How does an antibody grip a surface where oily and charged groups sit side by side? The target here, a helix-turn-helix (HTH) containing protein from Cyanophyceae, offers helices and loops that mix hydrophobic side chains with lysines, arginine and glutamines. A binder has to cover the oily parts without stranding polar groups away from water.

Target sequence: MMKTSKPQQTQATVLKQIRETLSLTQFEFAAKTGISLSTIQRAESGQREPNLSYEQWKKFTSIARQAGFDPEKLPDRLSEKVAI

Starting antibody Fv: VH: QVQLKQSGAELMKPGASVKISCKATGYTFTDYAFEWVKQRPGHGLEWIGEIDPLLGDINYNEKFKGKATLTADTSSNTAYMQLSSLTSEDSAVYYCARVYLNSGDIPIGRALGFWGQGTSVTVSS VL: DIQLTQSPASLSASVGETVTITCRASGNIEKYLAWYQQKQGKSPQLLVYNTNTLMDGVPSRFSGSGSGTQYSLKINSLQPEDFGNYYCQHQRGLRLTFGGGTKLELK

Computed backbone of the complex, before any changes:
């Protein structure tokens, strides 16, 4: 049975918003940050808050700045979805 | 306050190489990538590439691969761009620049809020 | 790759006039568009980012607008300090692209 549900309100984690602003796939984002692909997938889906090493954090915040996002404005939880 | 100070004007012969410096003050050097921009008279602004001093990543405009080489020295808080095999087409003013980050809460794309004063390179025959 | 075409290439106007400079993208961009002013002999200065957000200290006579492929910078009631060159710029992926520029001259 193929039935479309209601149009889904657009929600995305800030992690996904930053990645998509740079036109990066999850795989490319993993390569740039050193965060594993599965960790990125779980964080973007909201399944799990990622545990980032100091080096991964530094790389992530550098990438965030490249997307024009201020890392000091990150939400308390990176896996939290927010309305776009 | 963020300041980007570039090296002085260069008069060069065809075929030579030149290295332009951009010294950053007023912020943590490794927190931001450096953007490089070319301006020829009558040709507007042209993005050359960027270097991230923390990640070591370099992203070139394809037109400048082989022409420009970007490096950064964290011990001196200085970014560099070397131009090789100079021709008259390389005569231009070259800028370094850095992204502006707003206190806002969404990605806004890179917009260049801080600029060096520019370095004039003139290639004579 | 996205190209930005600015028009007009040059424009003569008098103090007190209102002018509009346009930036057309070769494909849809997601409002990640910035405007720069460059006065004679100076570095570019960021005026507008994210299509319509003014940098601090930029007079309210400047305004940016647009969506999709069409973007504009409007300058109401031109002042002597507004003459110079104007550039649009966008980011696609990791690449920055500038428009060809518009020279705004005193008539």
């Amino acid at each position: 049975m193929m039935k479309t549900s209601k149009p889904q309100q657009t929600q995305a984690t800030v992690l996904k918003q930053i990645r998509e602003t740079l036109s990066l796939t999850q795989f490319e984002f993993a390569a740039k940050t050193g965060i594993s692909l599965s960790t990125i997938q779980r964080a973007e889906s909201g399944q799990r808050e990622p545990n980032l090493s100091y080096e991964q954090w530094k790389k992530f915040t550098s990438i965030a700045r490249q997307a024009g996002f201020d890392p000091e404005k990150l939400p308390d939880r990176l896996s939290e979805k927010v309305a776009i | 306050q963020v300041q980007l100070k570039q090296s002085g004007a260069e008069l060069m012969k065809p075929g030579a190489s030149v290295k332009i410096s951009c010294k950053a003050t007023g912020y943590t050097f490794t927190d931001y990538a450096f953007e490089w921009v070319k301006q020829r008279p009558g040709h507007g602004l042209e993005w050359i590439g960027e270097i991230d001093p923390l990640l070591g990543d370099i992203n070139y405009n394809e037109k400048f691969k082989g022409k420009a080489t970007l490096t950064a020295d964290t011990s001196s808080n200085t970014a560099y761009m070397q131009l090789s095999s100079l021709t008259s087409e390389d005569s231009a003013v070259y800028y370094c620049a850095r992204v502006y980050l707003n206190s806002g809460d969404i990605p806004i794309g890179r917009a260049l809020g801080f600029w060096g004063q520019g370095t004039s390179v003139t290639v004579s025959s | 790759d996205i190209q930005l075409t600015q028009s007009p290439a040059s424009l003569s106007a008098s103090v007190g006039e209102t002018v509009t400079i346009t930036c057309r993208a070769s494909g849809n961009i997601e409002k990640y568009l910035a405007w720069y002013q460059q006065k004679q002999g100076k570095s570019p200065q960021l005026l507008v980012y994210n299509t319509n957000t003014l940098m601090d200290g930029v007079p309210s006579r400047f305004s940016g607008s647009g969506s999709g492929t069409q973007y504009s910078l409007k300058i109401n009631s031109l002042q002597p300090e507004d003459f110079g060159n104007y550039y649009c710029q966008h980011q696609r992926g990791l690449r920055l692209t500038f428009g060809g520029g518009t020279k705004l001259e005193l008539k």

All structures and binding effects here are model predictions, not experimental findings. Numbering runs sequentially along each chain. Binder residues carry VH or VL, and the rest belong to the target. Each design is built on the baseline, the best so far, and compared with it.

## An aromatic ring in CDR-H3

True or false: VH L101F is predicted to bind less tightly than the baseline. True. The leucine rests against R65, G68, F69 and D70, while the phenylalanine design has no reliable pose. A rigid ring may fit this stretch poorly, but there are no new contacts to check.

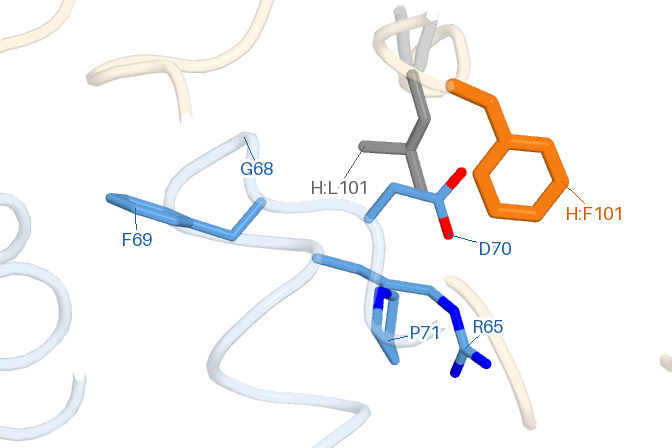
VH L101F near target R65, G68, F69 and D70, with the old side chain gray, the new one orange and target residues blue. Each close-up shows one of several predicted models, with close polar atoms joined by dashes; the text follows the consensus of the predictions, so the two can differ.

## Proline to serine

Does VH P107S weaken or strengthen the predicted association? It strengthens it, and becomes the baseline. Proline lies against Q17, I18, T21 and F69, and serine keeps only F69. VH G109 also loses its backbone hydrogen bond to A67. Next door, however, VH I106 gains a backbone bond to D70 and settles against K73 and L74. Removing proline's ring probably lets the loop rearrange.

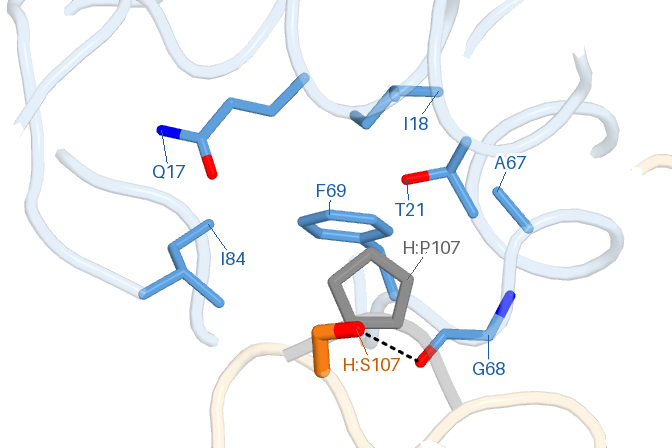
VH P107S with target Q17, I18, T21 and F69.

## Hydrophobic swaps in two loops

Do VH L54F and VH I106L make the binder stickier in the model? Yes, and both carry forward. VH F54 extends the leucine's contact with K58 to K59, plausibly lying along the lysines' hydrocarbon stems. VH L106 trades I84 for F69, keeping K73, L74 and the D70 backbone bond. The gain comes despite losing the VH D31 salt bridge to R65 and the VH D52 hydrogen bond to S62, and neither change can claim it alone.

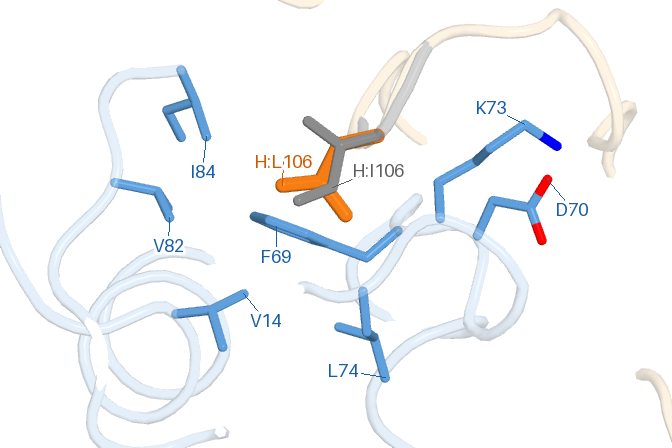
VH I106L with target F69, D70, K73, L74 and I84.

## An acid at VH 108

True or false: VH I108D is expected to bind less tightly than the baseline. True, by a wide margin. The isoleucine's backbone bonds to G68, while the aspartate design finds no dependable pose. A carboxylate is costly to pull out of water, which may be the trouble here.

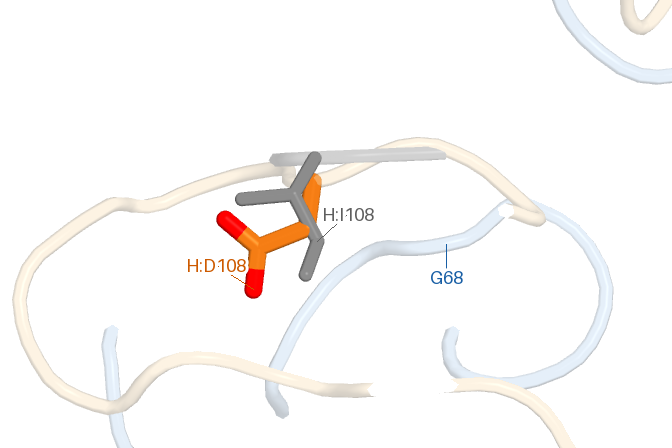
VH I108D beside target G68.

## Replacing two aspartates

Do VH D31S and VH D52R weaken or strengthen the modelled association? They weaken it. VH S31 still touches R65, but the aspartate's backbone hydrogen bond to it is gone. Where VH D52 only grazes S62 and Q66, arginine bonds to S62 and leans on Q66. It also brings positive charge close to K32, and that repulsion may outweigh the new contacts.

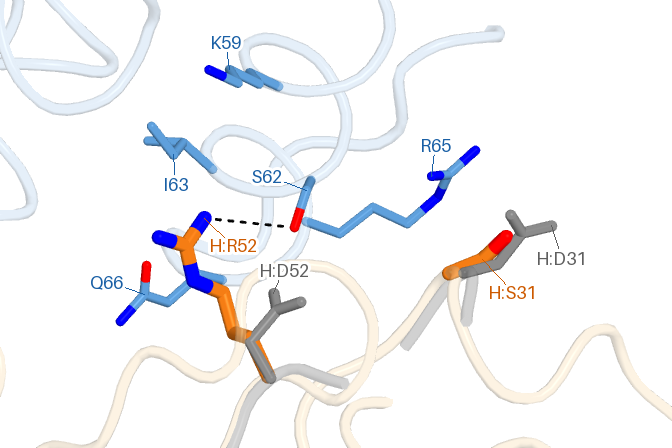
VH D52R and VH D31S with target K59, S62, R65 and Q66.

## A pair of phenylalanines

Are VH S107F and VH G109F predicted to make the binder stickier? No, far less sticky. In the baseline, the serine touches F69 and the glycine's backbone bonds to G68. With both rings in place, no convincing pose emerges. Crowding is a likely cause, though either change could be responsible.

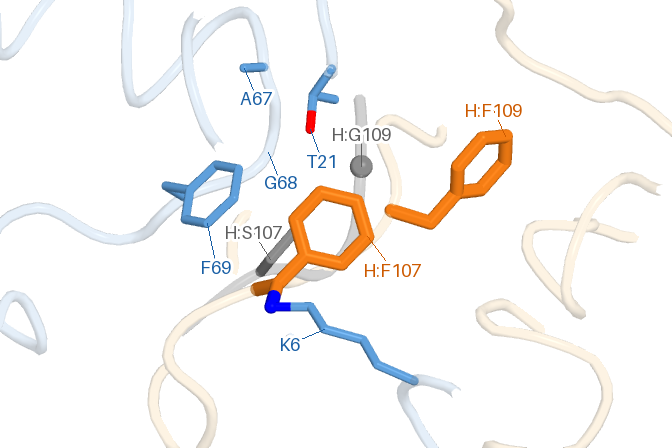
VH S107F and VH G109F with target T21, A67, G68 and F69.

## Charges to aromatics

True or false: the design with VH D57Y and VL K31W is predicted to bind less tightly. True. VH Y57 exchanges a salt bridge with K32 for a hydrogen bond to Q66. VL W31 lies against S5, K6 and P7, whereas the lysine touches I84. Hydrogen bonds from VH G109 to G68 and VL Q91 to Q66 also disappear, so the new contacts apparently cost more than they return.

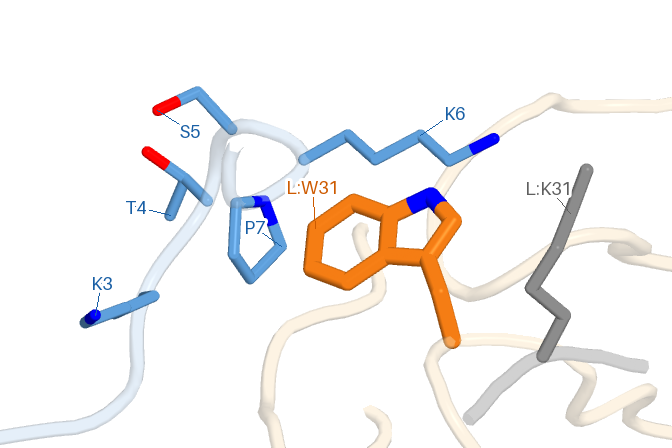
VL K31W with target S5, K6 and P7, the old binder overlaid on the new pose.

## Two light-chain loops

Do VL K31I and VL G93Y weaken or strengthen the computed association? They weaken it sharply. The isoleucine hardly reaches I84, which the lysine rests on. The tyrosine touches S23, but glycine's backbone bond to T21 is lost, as are the VL Y32 contact with T21 and the VL Q91 bond to Q66. Glycine may allow a close approach that a large side chain prevents.

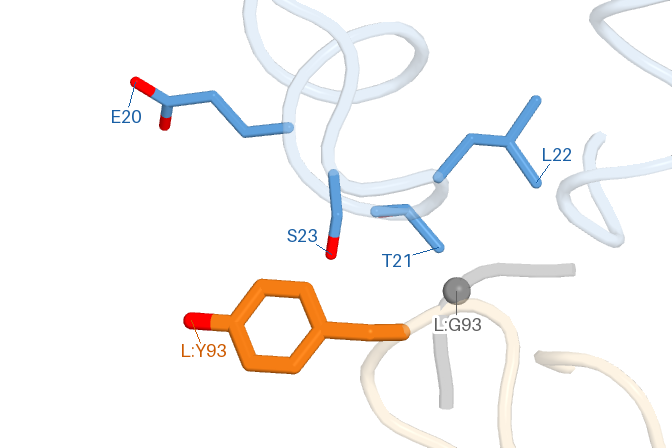
VL G93Y with target T21, L22 and S23.

## Glutamine to valine

Does VL Q91V make the binder stickier in the model? No, less sticky. Glutamine hydrogen-bonds to the Q66 backbone, which valine's side chain cannot do, and valine merely brushes T21. VH G109 loses its G68 bond and VH R110 its Q66 contact, suggesting that the glutamine helps seat CDR-H3 in this pose.

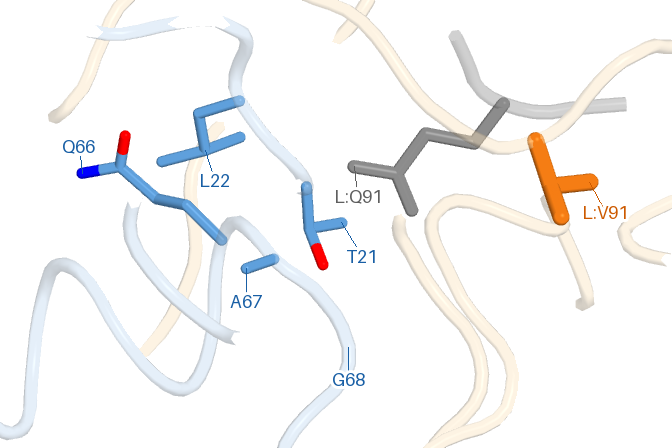
VL Q91V with target T21, L22 and Q66.

## A hydroxyl and a lysine

True or false: VH F54Y with VL G93K is expected to bind less tightly. True. Tyrosine covers K58 and K59 just as phenylalanine does. VL K93 touches S23, while the glycine's bond to T21 and the VL Q91 bond to Q66 vanish. This echoes the VL Y93 design and casts suspicion on replacing the glycine, though neither design tests that alone.

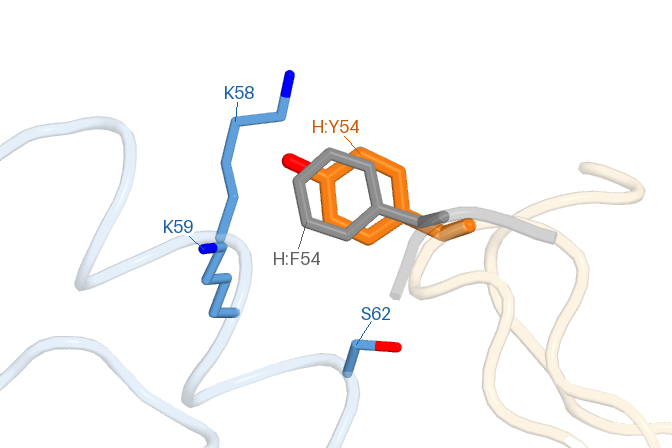
VH F54Y with target K58, K59 and S62.

## Neighbors at VH 105 and 106

Do VH D105Y and VH L106V weaken or strengthen the predicted association? They weaken it. Like the aspartate, tyrosine only skims D70 and K73. Valine keeps F69, K73 and the D70 backbone bond but loses L74, and VL K31 comes away from I84. The shorter side chain may leave this patch underfilled.

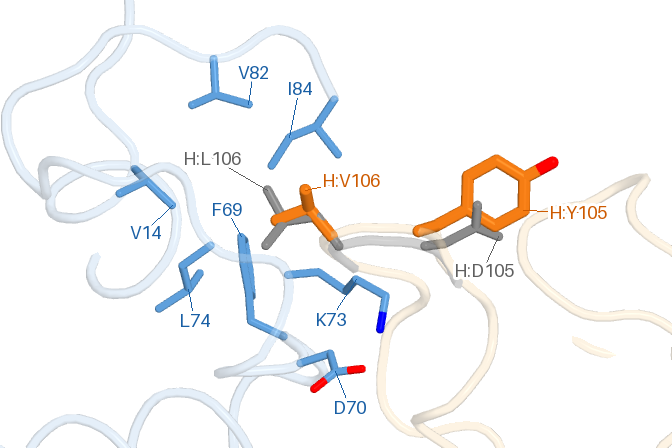
VH L106V and VH D105Y with target F69, D70, K73 and L74.

## Asparagine to lysine

Is VH N102K expected to make the binder stickier? No, much less sticky. Asparagine makes only glancing contact with D70 and K73, and lysine has no lasting contact at all, which hardly explains so large a drop. The loss of the VH G109 bond to G68 and the VL Q91 bond to Q66 hints at a disturbed loop.

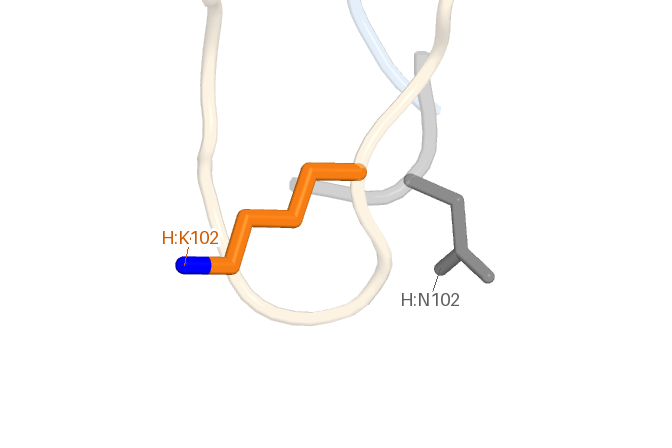
VH N102K, with the old binder overlaid on the new pose and no target residue near enough to draw.

## Larger side chains in CDR-H3

True or false: VH L106F with VH G109R is predicted to bind less tightly. True, and the drop is large. Phenylalanine adds V14 and P75 to the leucine's contacts, and arginine reaches T21. Yet both positions lose their backbone bonds, to D70 and G68 respectively. Extra side-chain contact seems a poor trade for that close backbone pairing.

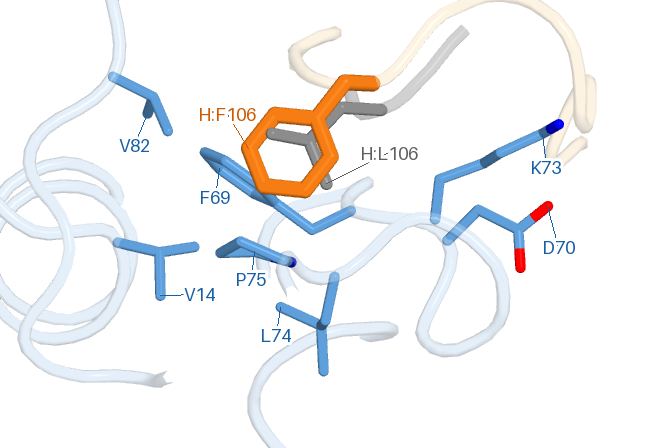
VH L106F with target V14, F69, K73, L74 and P75.

## Moving a branch

Does VH L55I weaken or strengthen the modelled association? It weakens it. Leucine spans K59, S62 and I63, while isoleucine misses S62, and VL K31 loses I84. The two side chains are isomers, so shape is the likely issue: isoleucine branches closer to the backbone.

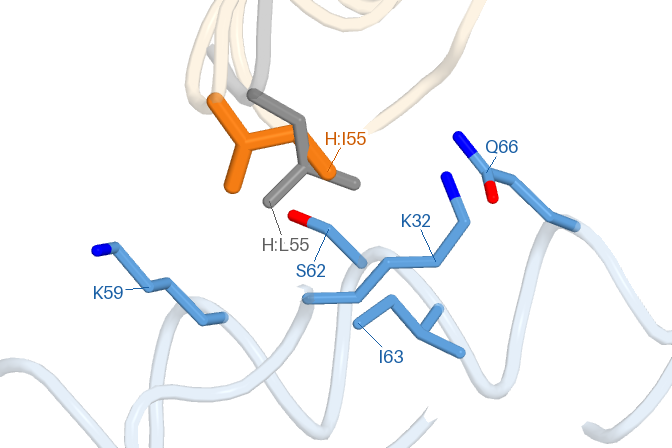
VH L55I with target K59, S62 and I63.

## Proline and alanine

Do VH L106P and VH S107A make the binder stickier in the model? No, far less sticky. Alanine touches F69 as serine does. Proline keeps K73 and the D70 backbone bond, but gives up F69 and L74. Lost hydrophobic cover and a stiffer loop are both plausible causes.

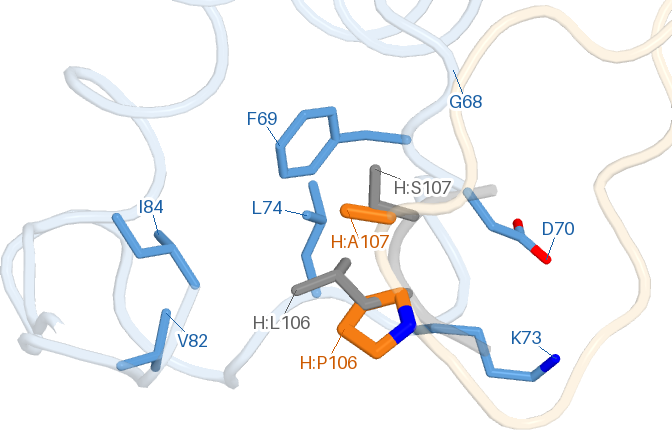
VH L106P and VH S107A with target F69, D70, K73 and L74.

## A lysine and a ring

True or false: VH S103K with VH I108F is predicted to bind less tightly. False; it binds more tightly in the model and becomes the baseline. VH K103 just grazes K73, where serine has no stable contact. VH F108 nestles against V14, Q17, I18 and F69, whereas isoleucine offers a backbone bond to G68.

The pose shifts too. VH N102 now bonds to the G68 backbone, VH D31 regains its R65 salt bridge, and VH L106 leaves F69 and D70 for V82. Burial of the ring is the likeliest source of the gain, although the changes are not tested separately.

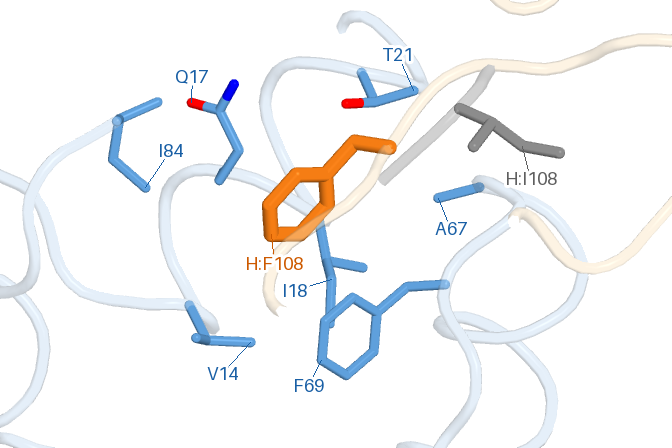
VH I108F with target V14, Q17, I18 and F69, the old binder overlaid on the new pose.

## Two serines

Do VH T30S and VH R110S weaken or strengthen the computed association? They weaken it. Neither residue at VH 30 holds a contact with the target. VH S110 preserves the hydrogen bond to the Q66 backbone but loses arginine's packing against L22, Q66 and A67, so the long side chain probably matters as a space filler.

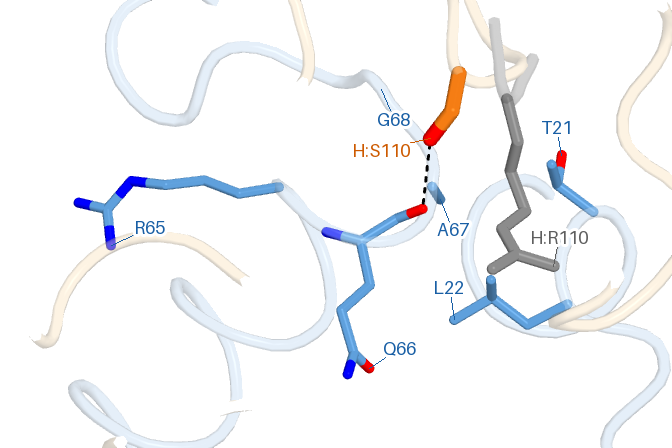
VH R110S with target L22, Q66 and A67.

## What this target wants

The best design carries VH L54F, S103K, I106L, P107S and I108F, with VL unchanged. It is predicted to bind far better than the start, with moderate confidence in the modelled interface.

Final sequence: VH: QVQLKQSGAELMKPGASVKISCKATGYTFTDYAFEWVKQRPGHGLEWIGEIDPFLGDINYNEKFKGKATLTADTSSNTAYMQLSSLTSEDSAVYYCARVYLNKGDLSFGRALGFWGQGTSVTVSS VL: DIQLTQSPASLSASVGETVTITCRASGNIEKYLAWYQQKQGKSPQLLVYNTNTLMDGVPSRFSGSGSGTQYSLKINSLQPEDFGNYYCQHQRGLRLTFGGGTKLELK

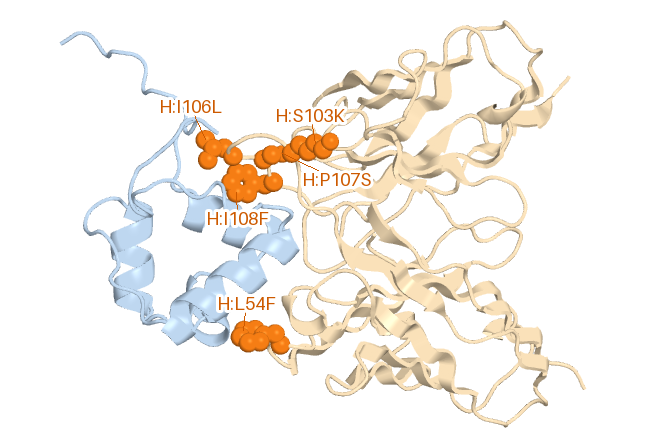
The whole final complex, with the target pale blue, the binder pale orange and side chains that differ from the start as orange spheres.

The predictions favor a CDR-H3 that combines hydrophobic packing with close backbone contact. That means an aromatic at VH 108 against V14, I18 and F69, leucines at VH 101 and 106, and a long arginine at VH 110 across L22, Q66 and A67. Serine at VH 107 appears to give the loop freedom, while VH N102 and VH G109 bond to the backbone at G68 and A67.

Around that core, the models favor VH F54 along K58 and K59, VH L55 against K59 and I63, and aspartates at VH 31 and 57 to meet R65 and K32. VL Y32 bonds to Q17 and VL L94 covers L22. VL Q91 and VL G93 look worth keeping, though that evidence comes from an earlier pose.

The predictions argue against an acid at VH 108, lysine at VH 102, phenylalanine at VH 101 and isoleucine at VH 55. Less directly, since these changes come in pairs, they discourage positive charge near K32 and bulky replacements for the glycines at VH 109 and VL 93.